# Fitting a minibinder to a PIN-domain protein

Nonpolar side chains gain from being buried, while charged ones give up water at a cost and need suitable partners. The site on this target, a putative nucleotide-binding protein with a PIN domain from Thermococcus, mixes aromatic and aliphatic groups with acidic and basic ones, so a binder must accommodate both kinds of surface.

Target sequence: MVPVINDIVFSEFLFHYIALKTGVSPFTIKKRGEIGKVILTEEPKDFLNQFHVLPTDDEVLEVSYGLIRKHNLLPNDAIILATCLVFEVRNFGTLDSDLKQAGEKEGLNVLP

Starting binder, 77 residues: MSPREERGQRTALLMMLYIAAKRAGDTDTKQLVVNAFSMSLAERRRNAERFRRAFERYLAGEVPVSVERFIELLLKN

Folding the sequences together gives this model.
């Protein structure tokens, strides 16, 4: 089983990576002009390459809007779920129980 | 911290653990981290000591997060 991510998850990972690597807000690192120093190696990209990355296209966005209303999901979670529905990913891996419940209601086999 | 922020921090910590394990040639830890994203809560609990040892080996003192906080994040839904 290969976990699926999208561009939103990718963006959130890198944001938190900068904070954890430096101990300060990424906004502070940006103000200092030091983002490139923190993201010096390709190793975070190599890690992300272990996951299947699916695009956020117009259909994903359209479906996500309905999911926000139907499942009380915040927008990023709705887009993640919509990605799975549009691309027919039947085995959806998430560590988030709210997203797991919504995925199961939409007929996905949500792992774990 | 919000649940979304906690998920993001957990994932970033796992990413950093993978990077350190790769640099060290520690294939078992690399695979453990990749597998974490498909583990059930029960599986994460069963593997908590493996995650604890990996964090202590590679990230303790390198990030402003304790091993106890990392395990707490790992075991959240």
């Amino acid at each position: 089983m290969v976990p699926v991510i999208n561009d939103i998850v990718f963006s959130e990972f890198l944001f938190h990576y900068i904070a954890l690597k430096t101990g300060v807000s990424p906004f502070t690192i940006k103000k200092r002009g030091e983002i490139g120093k923190v993201i010096l190696t390709e190793e975070p990209k190599d890690f992300l390459n272990q996951f299947h990355v699916l695009p956020t296209d117009d259909e994903v966005l359209e479906v996500s809007y309905g999911l926000i209303r139907k499942h009380n999901l915040l927008p990023n979670d709705a887009i993640i779920l919509a990605t799975c529905l549009v691309f027919e990913v039947r085995n959806f891996g998430t560590l988030d129980s709210d997203l797991k419940q919504a995925g199961e209601k939409e007929g996905l086999n949500v792992l774990p | 911290m919000s649940p979304r922020e906690e998920r993001g921090q957990r994932t970033a910590l796992l990413m950093m653990l993978y990077i350190a394990a790769k640099r060290a040639g520690d294939t078992d830890t690399k695979q453990l981290v990749v597998n974490a994203f498909s583990m059930s809560l029960a599986e994460r609990r069963r593997n908590a000591e493996r995650f604890r040892r990996a964090f202590e080996r590679y990230l303790a003192g390198e990030v402003p997060v304790s091993v106890e906080r990392f395990i707490e994040l790992l075991l959240k839904n």

All structures and outcomes here are computed estimates, and none has been measured. Each step makes substitutions in the parent, the best binder so far, and is compared with it. The starting binder has no reliably predicted position on the target.

## 1. R7K

What does R7K, in the binder's first helix, do to predicted affinity?

Result: Nothing meaningful, and the parent stays. Lysine keeps arginine's positive charge. Neither version docks convincingly, so there are no contacts to compare.

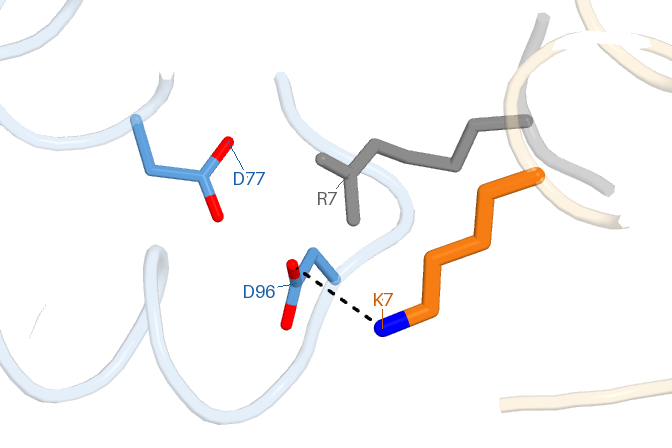
R7K near target D77 and D96, with the old side chain gray, the new one orange and target residues blue. Each close-up shows one of several predicted models, with close polar atoms joined by dashes; the text follows the consensus of the predictions, so the two can differ.

## 2. R4K/R10L

Is predicted binding lost with R4K/R10L, both in helix 1?

Result: No, it is about the same, and the parent is kept. One positive charge is preserved and another gives way to a nonpolar group, but the binder's placement remains uncertain.

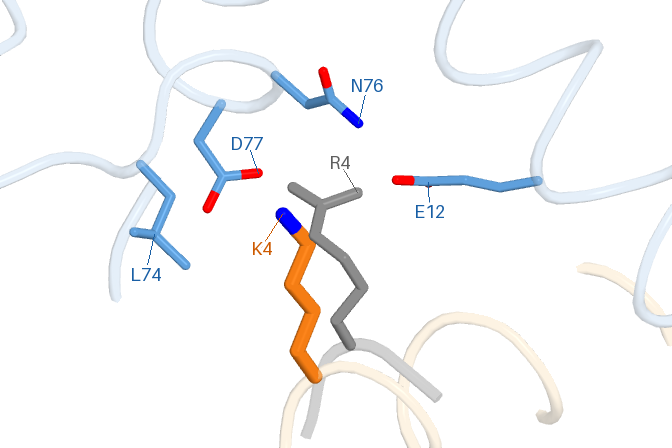
R4K with target E12, L74, N76 and D77.

## 3. E5F/Q9Y/F37L/S40L

Does E5F/Q9Y/F37L/S40L sacrifice predicted binding strength?

Result: Yes, and the set is dropped. It adds two rings to helix 1, removes one from helix 2 and puts leucine in a loop. Without a dependable model of either complex, the decline cannot be traced to any one substitution.

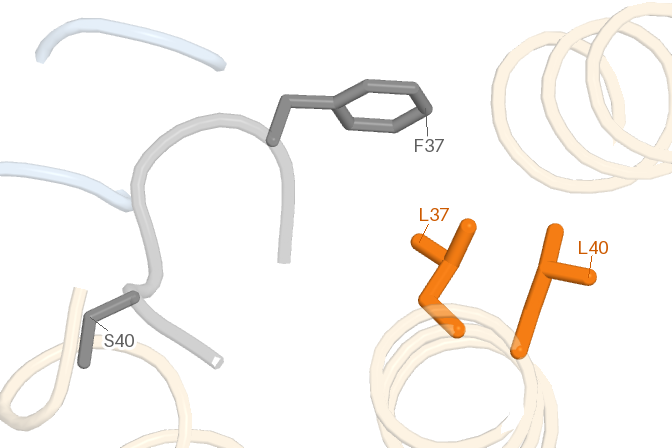
F37L and S40L, with no target residue near enough to draw.

## 4. R7K/M16Y/Y18F/R44K

A colleague expects R7K/M16Y/Y18F/R44K to bind more poorly than the parent. Does the prediction agree?

Result: Yes, so the parent stays. Helices 1 and 3 keep their charges, while position 16 gains a ring and position 18 loses a hydroxyl. Docking is still unresolved, leaving no contacts to explain the decline.

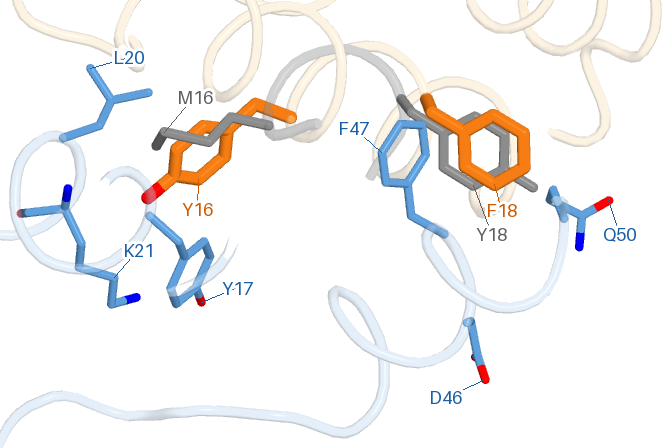
M16Y and Y18F with target Y17, L20, K21, D46, F47 and Q50.

## 5. R4E/Y18F/V34I/R50A

What does R4E/Y18F/V34I/R50A do to predicted affinity?

Result: It raises it, and this variant becomes the parent. A credible complex now appears. Binder F18, in helix 1, rests against target F47 and Q50, while I34, in helix 2, meets target P3, F47, Q50 and F51. Binder A50, in helix 3, makes no consistent contact, and E4 sits near the like-charged target D77. Nonpolar packing around target F47 plausibly helps, but no substitution is isolated, and Y18F was also in the weaker set of step 4.

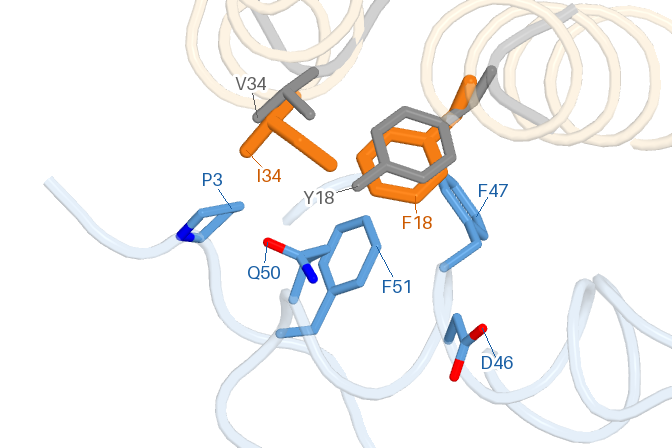
V34I and Y18F with target P3, D46, F47, Q50 and F51.

## 6. F18L

Is predicted binding lost with F18L, in helix 1?

Result: Yes, it declines sharply, and F18 stays. The phenyl ring lies against target F47 and Q50, whereas with leucine the binder no longer docks reliably. Leucine is also hydrophobic, so the ring's size and flat face probably matter.

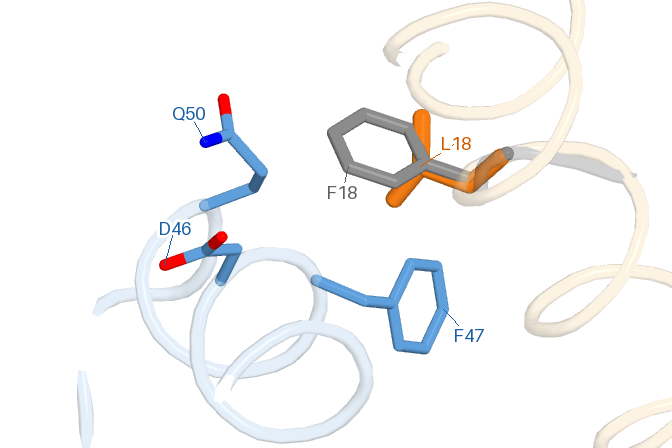
F18L with target D46, F47 and Q50.

## 7. L41I

Does L41I, in helix 3, sacrifice predicted binding strength?

Result: No, strength is about the same, and the parent is kept. Both isomers only graze target P112, which may explain the indifference. Elsewhere, binder F37 and N77 lose contact with target G93 and S97 respectively, and binder E4 approaches the like-charged target D96, with little net effect.

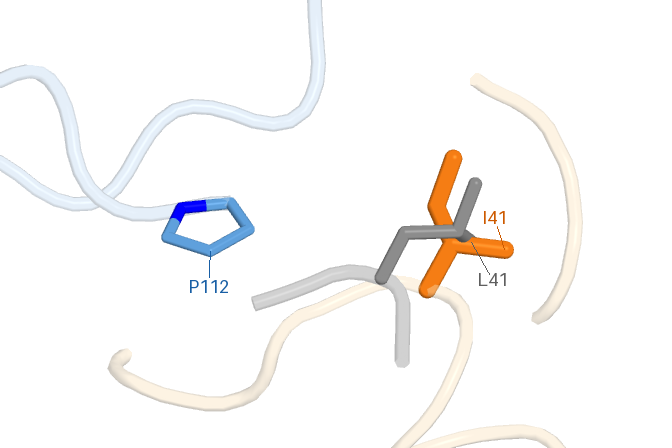
L41I beside target P112.

## 8. P64R

Is a colleague right to expect weaker predicted binding from the loop substitution P64R?

Result: Yes, much weaker, and proline stays. Binder P64 only brushes target L20, yet with arginine the placement becomes uncertain. So slight a contact hardly explains the loss. Proline's restraint on the loop may matter, or a long cation may fit poorly here.

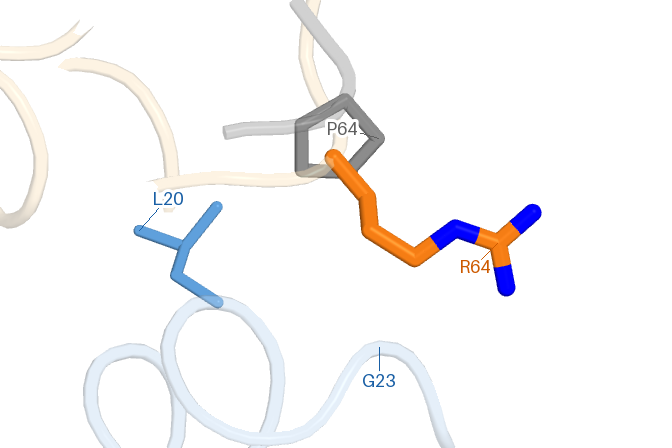
P64R with target L20 and G23.

## 9. F18W

What does F18W, in helix 1, do to predicted affinity?

Result: It raises it, and W18 is carried forward. Tryptophan keeps phenylalanine's contacts with target F47 and Q50 and also reaches target D46. Together with step 6, this suggests that the position rewards a broad aromatic surface. The original tyrosine is never compared on its own.

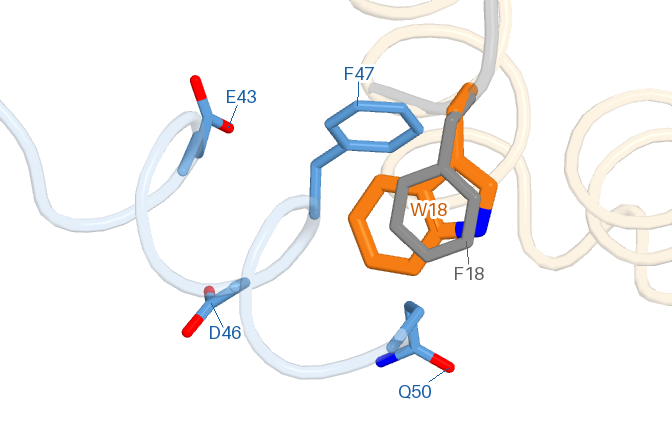
F18W with target E43, D46, F47 and Q50.

## 10. R23D

Is predicted binding lost with R23D, in helix 1?

Result: Yes, it falls steeply, and R23 stays. Arginine forms a salt bridge with target E43, although it also lies near the positive target K21. Aspartate instead sets a negative charge beside E43. Exchanging attraction for repulsion is the likely cause.

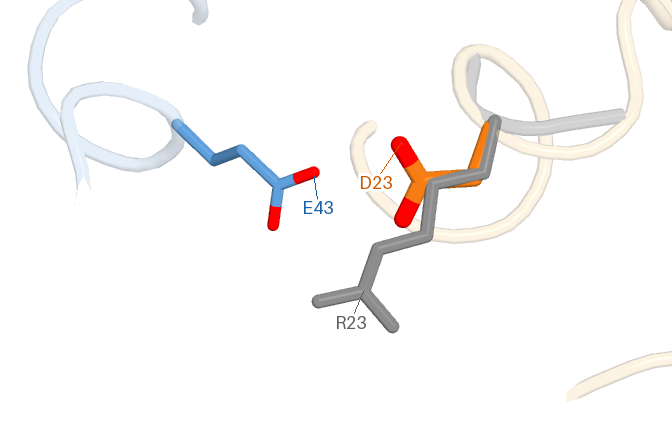
R23D beside target E43.

## 11. S38I

Does S38I, in helix 2, sacrifice predicted binding strength?

Result: Yes, a great deal, and it is discarded. Serine lightly touches target P3, N91 and P112, while the isoleucine variant has no dependable placement. A bulky, branched side chain may crowd this edge or disturb the helix.

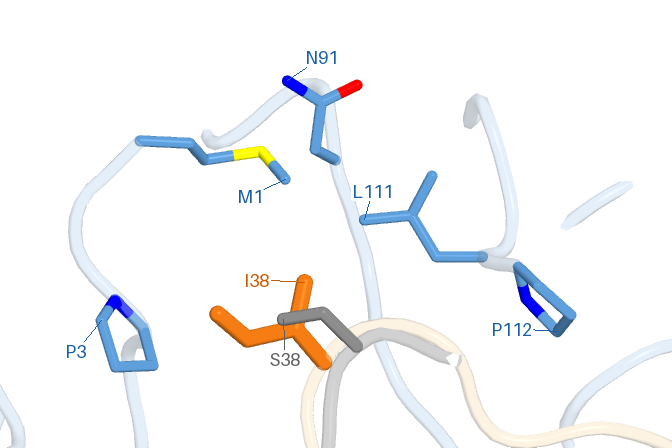
S38I with target M1, P3, N91, L111 and P112.

## 12. A12L/L13M

A colleague suspects that A12L/L13M, in helix 1, weakens binding. Does the prediction bear that out?

Result: Yes, markedly, so the parent stays. Binder A12 fits against target H16 and L20, and binder L13 also meets L20. The variant fails to dock convincingly. Leucine may be too large for alanine's space, but methionine's part cannot be separated out.

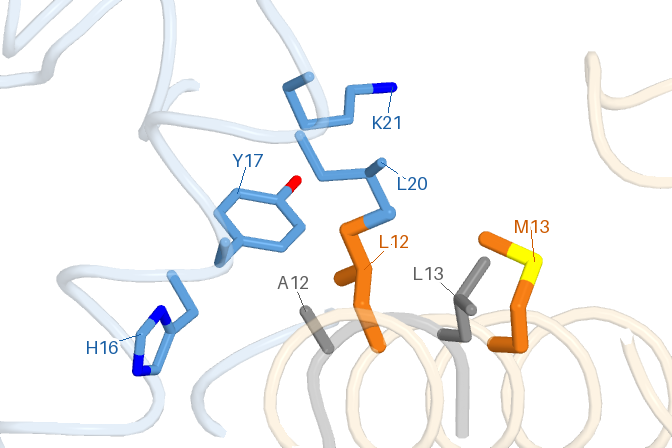
A12L and L13M with target H16, Y17, L20 and K21.

## 13. F37H

What does F37H, in helix 2, do to predicted affinity?

Result: It lowers it greatly, and F37 stays. Phenylalanine nestles among target F13, F47, F51, G93 and T94. Histidine keeps F47, F51 and G93 and picks up target P3, but loses F13 and T94. Its smaller, polar ring probably fills this aromatic pocket poorly and is costlier to bury.

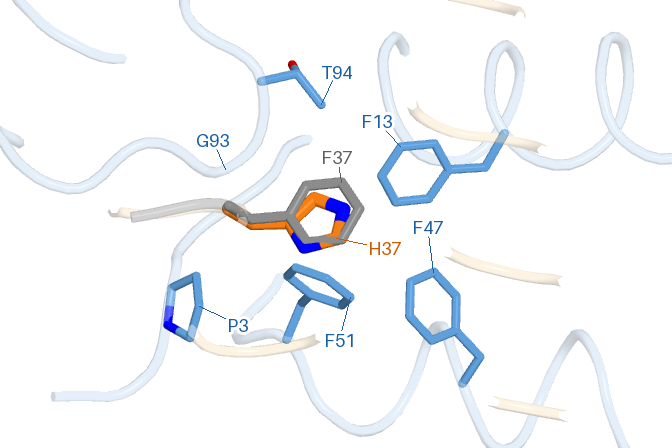
F37H with target P3, F13, F47, F51, G93 and T94.

## 14. T11L

Is predicted binding lost with T11L, in helix 1?

Result: No, it is gained, and L11 joins the parent. Threonine contacts target F13, and leucine contacts both F13 and target T94, though binder I34 loses touch with target F51. Leucine offers more nonpolar surface and favors helices more than threonine does, and either property could help.

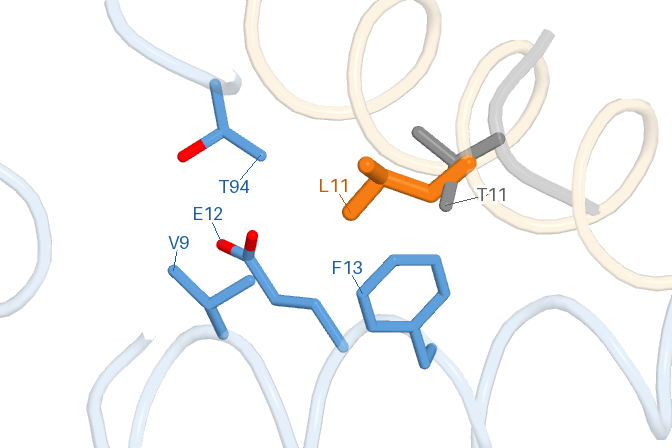
T11L with target V9, E12, F13 and T94.

## 15. L13F/M39D

Does L13F/M39D sacrifice predicted binding strength?

Result: Yes, heavily, and the pair is dropped. Position 13, in helix 1, still lies against target L20, and loop position 39 still skims target P112. Binder R10 even gains contact with target L95. These contacts do not explain the loss, which could stem from the ring, the new charge or both.

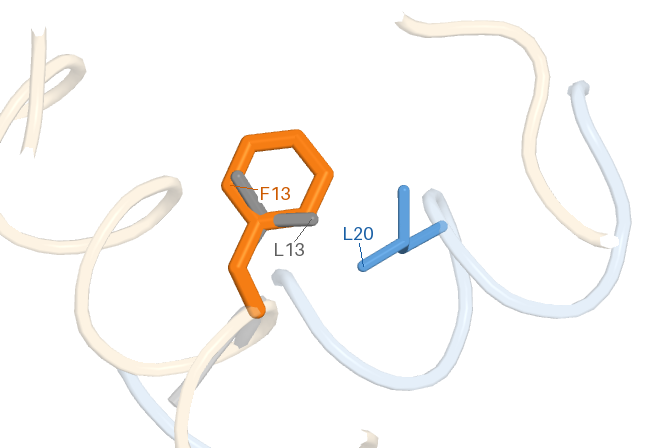
L13F beside target L20.

## 16. K30M/A36F

Would a colleague be right that K30M/A36F, in helix 2, is predicted to bind more poorly than the parent?

Result: No, it is predicted to bind more strongly and becomes the parent. Neither position holds a steady target contact before or after. However, binder V33 now meets target F47, and binder I34 regains target F51. The pair may act indirectly by adjusting how helix 2 sits, and neither substitution can be credited alone.

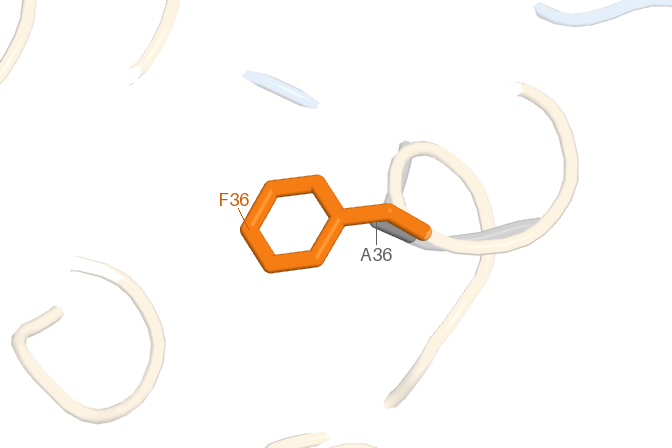
A36F, with no target residue near enough to draw.

## 17. E4I

What does E4I, in helix 1, do to predicted affinity?

Result: Affinity holds about steady, and E4 stays. Isoleucine removes the like-charge pairing with target D77 and makes only glancing contact with target H16 and L74. The repulsion may cost little at this peripheral position.

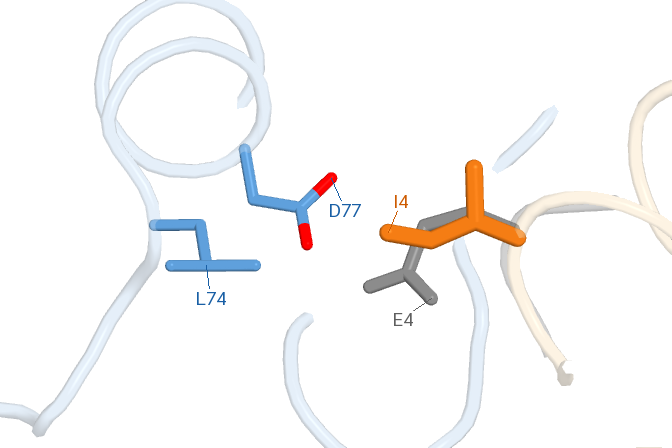
E4I with target L74 and D77.

## 18. R7Q/A60P

Is predicted binding lost with R7Q/A60P?

Result: No, it is gained, and both substitutions are kept. Binder R7, in helix 1, forms salt bridges with target E12, D77 and D96 and leans on target T94. Glutamine replaces these with a hydrogen bond to the T94 backbone. Loop position 60 has no steady contact either way, and binder V33 loses target F47. The salt bridges may barely repay the cost of shedding water, or proline may steady the loop. The pair cannot distinguish these explanations.

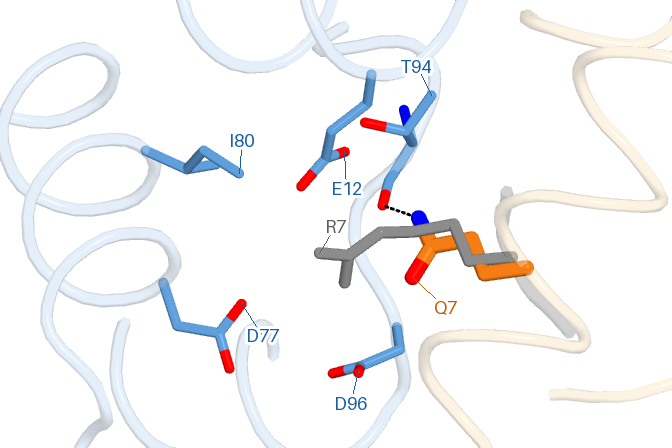
R7Q with target E12, D77, I80, T94 and D96.

## What this target wants from a binder

The best design is the variant from step 18, carrying R4E/R7Q/T11L/Y18W/K30M/V34I/A36F/R50A/A60P. It docks with confidence and is predicted to bind far better than the starting binder.

Final binder: MSPEEEQGQRLALLMMLWIAAKRAGDTDTMQLVINFFSMSLAERRRNAEAFRRAFERYLPGEVPVSVERFIELLLKN

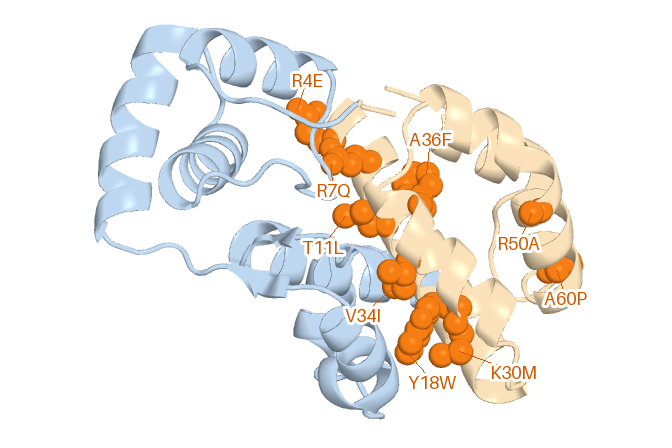
The final complex, with the target pale blue, the binder pale orange and side chains that differ from the start as orange spheres.

The predictions favor a nonpolar core built around target F13, F47 and F51. Single substitutions support tryptophan at binder position 18, phenylalanine at 37 and leucine at 11. Binder I34 and M15 also cover target F47, and I19 meets target E43 and P44, although their individual contributions are untested. Binder A12, L13, M16 and V63 enclose target L20 in a second nonpolar patch.

At the rim, the predictions favor a positive side chain at binder position 23, facing target E43. The final model also pairs binder K22 with target D46, and binder Q7 with the backbone of target T94. Binder positions 4 and 41 tolerate the isoleucine tried at each.

The predictions disfavor leucine at binder position 18, histidine at 37, aspartate at 23, isoleucine at 38 and arginine at 64, along with the pairs A12L/L13M and L13F/M39D. They favor added nonpolar bulk only in particular places, most clearly beside the target's phenylalanines.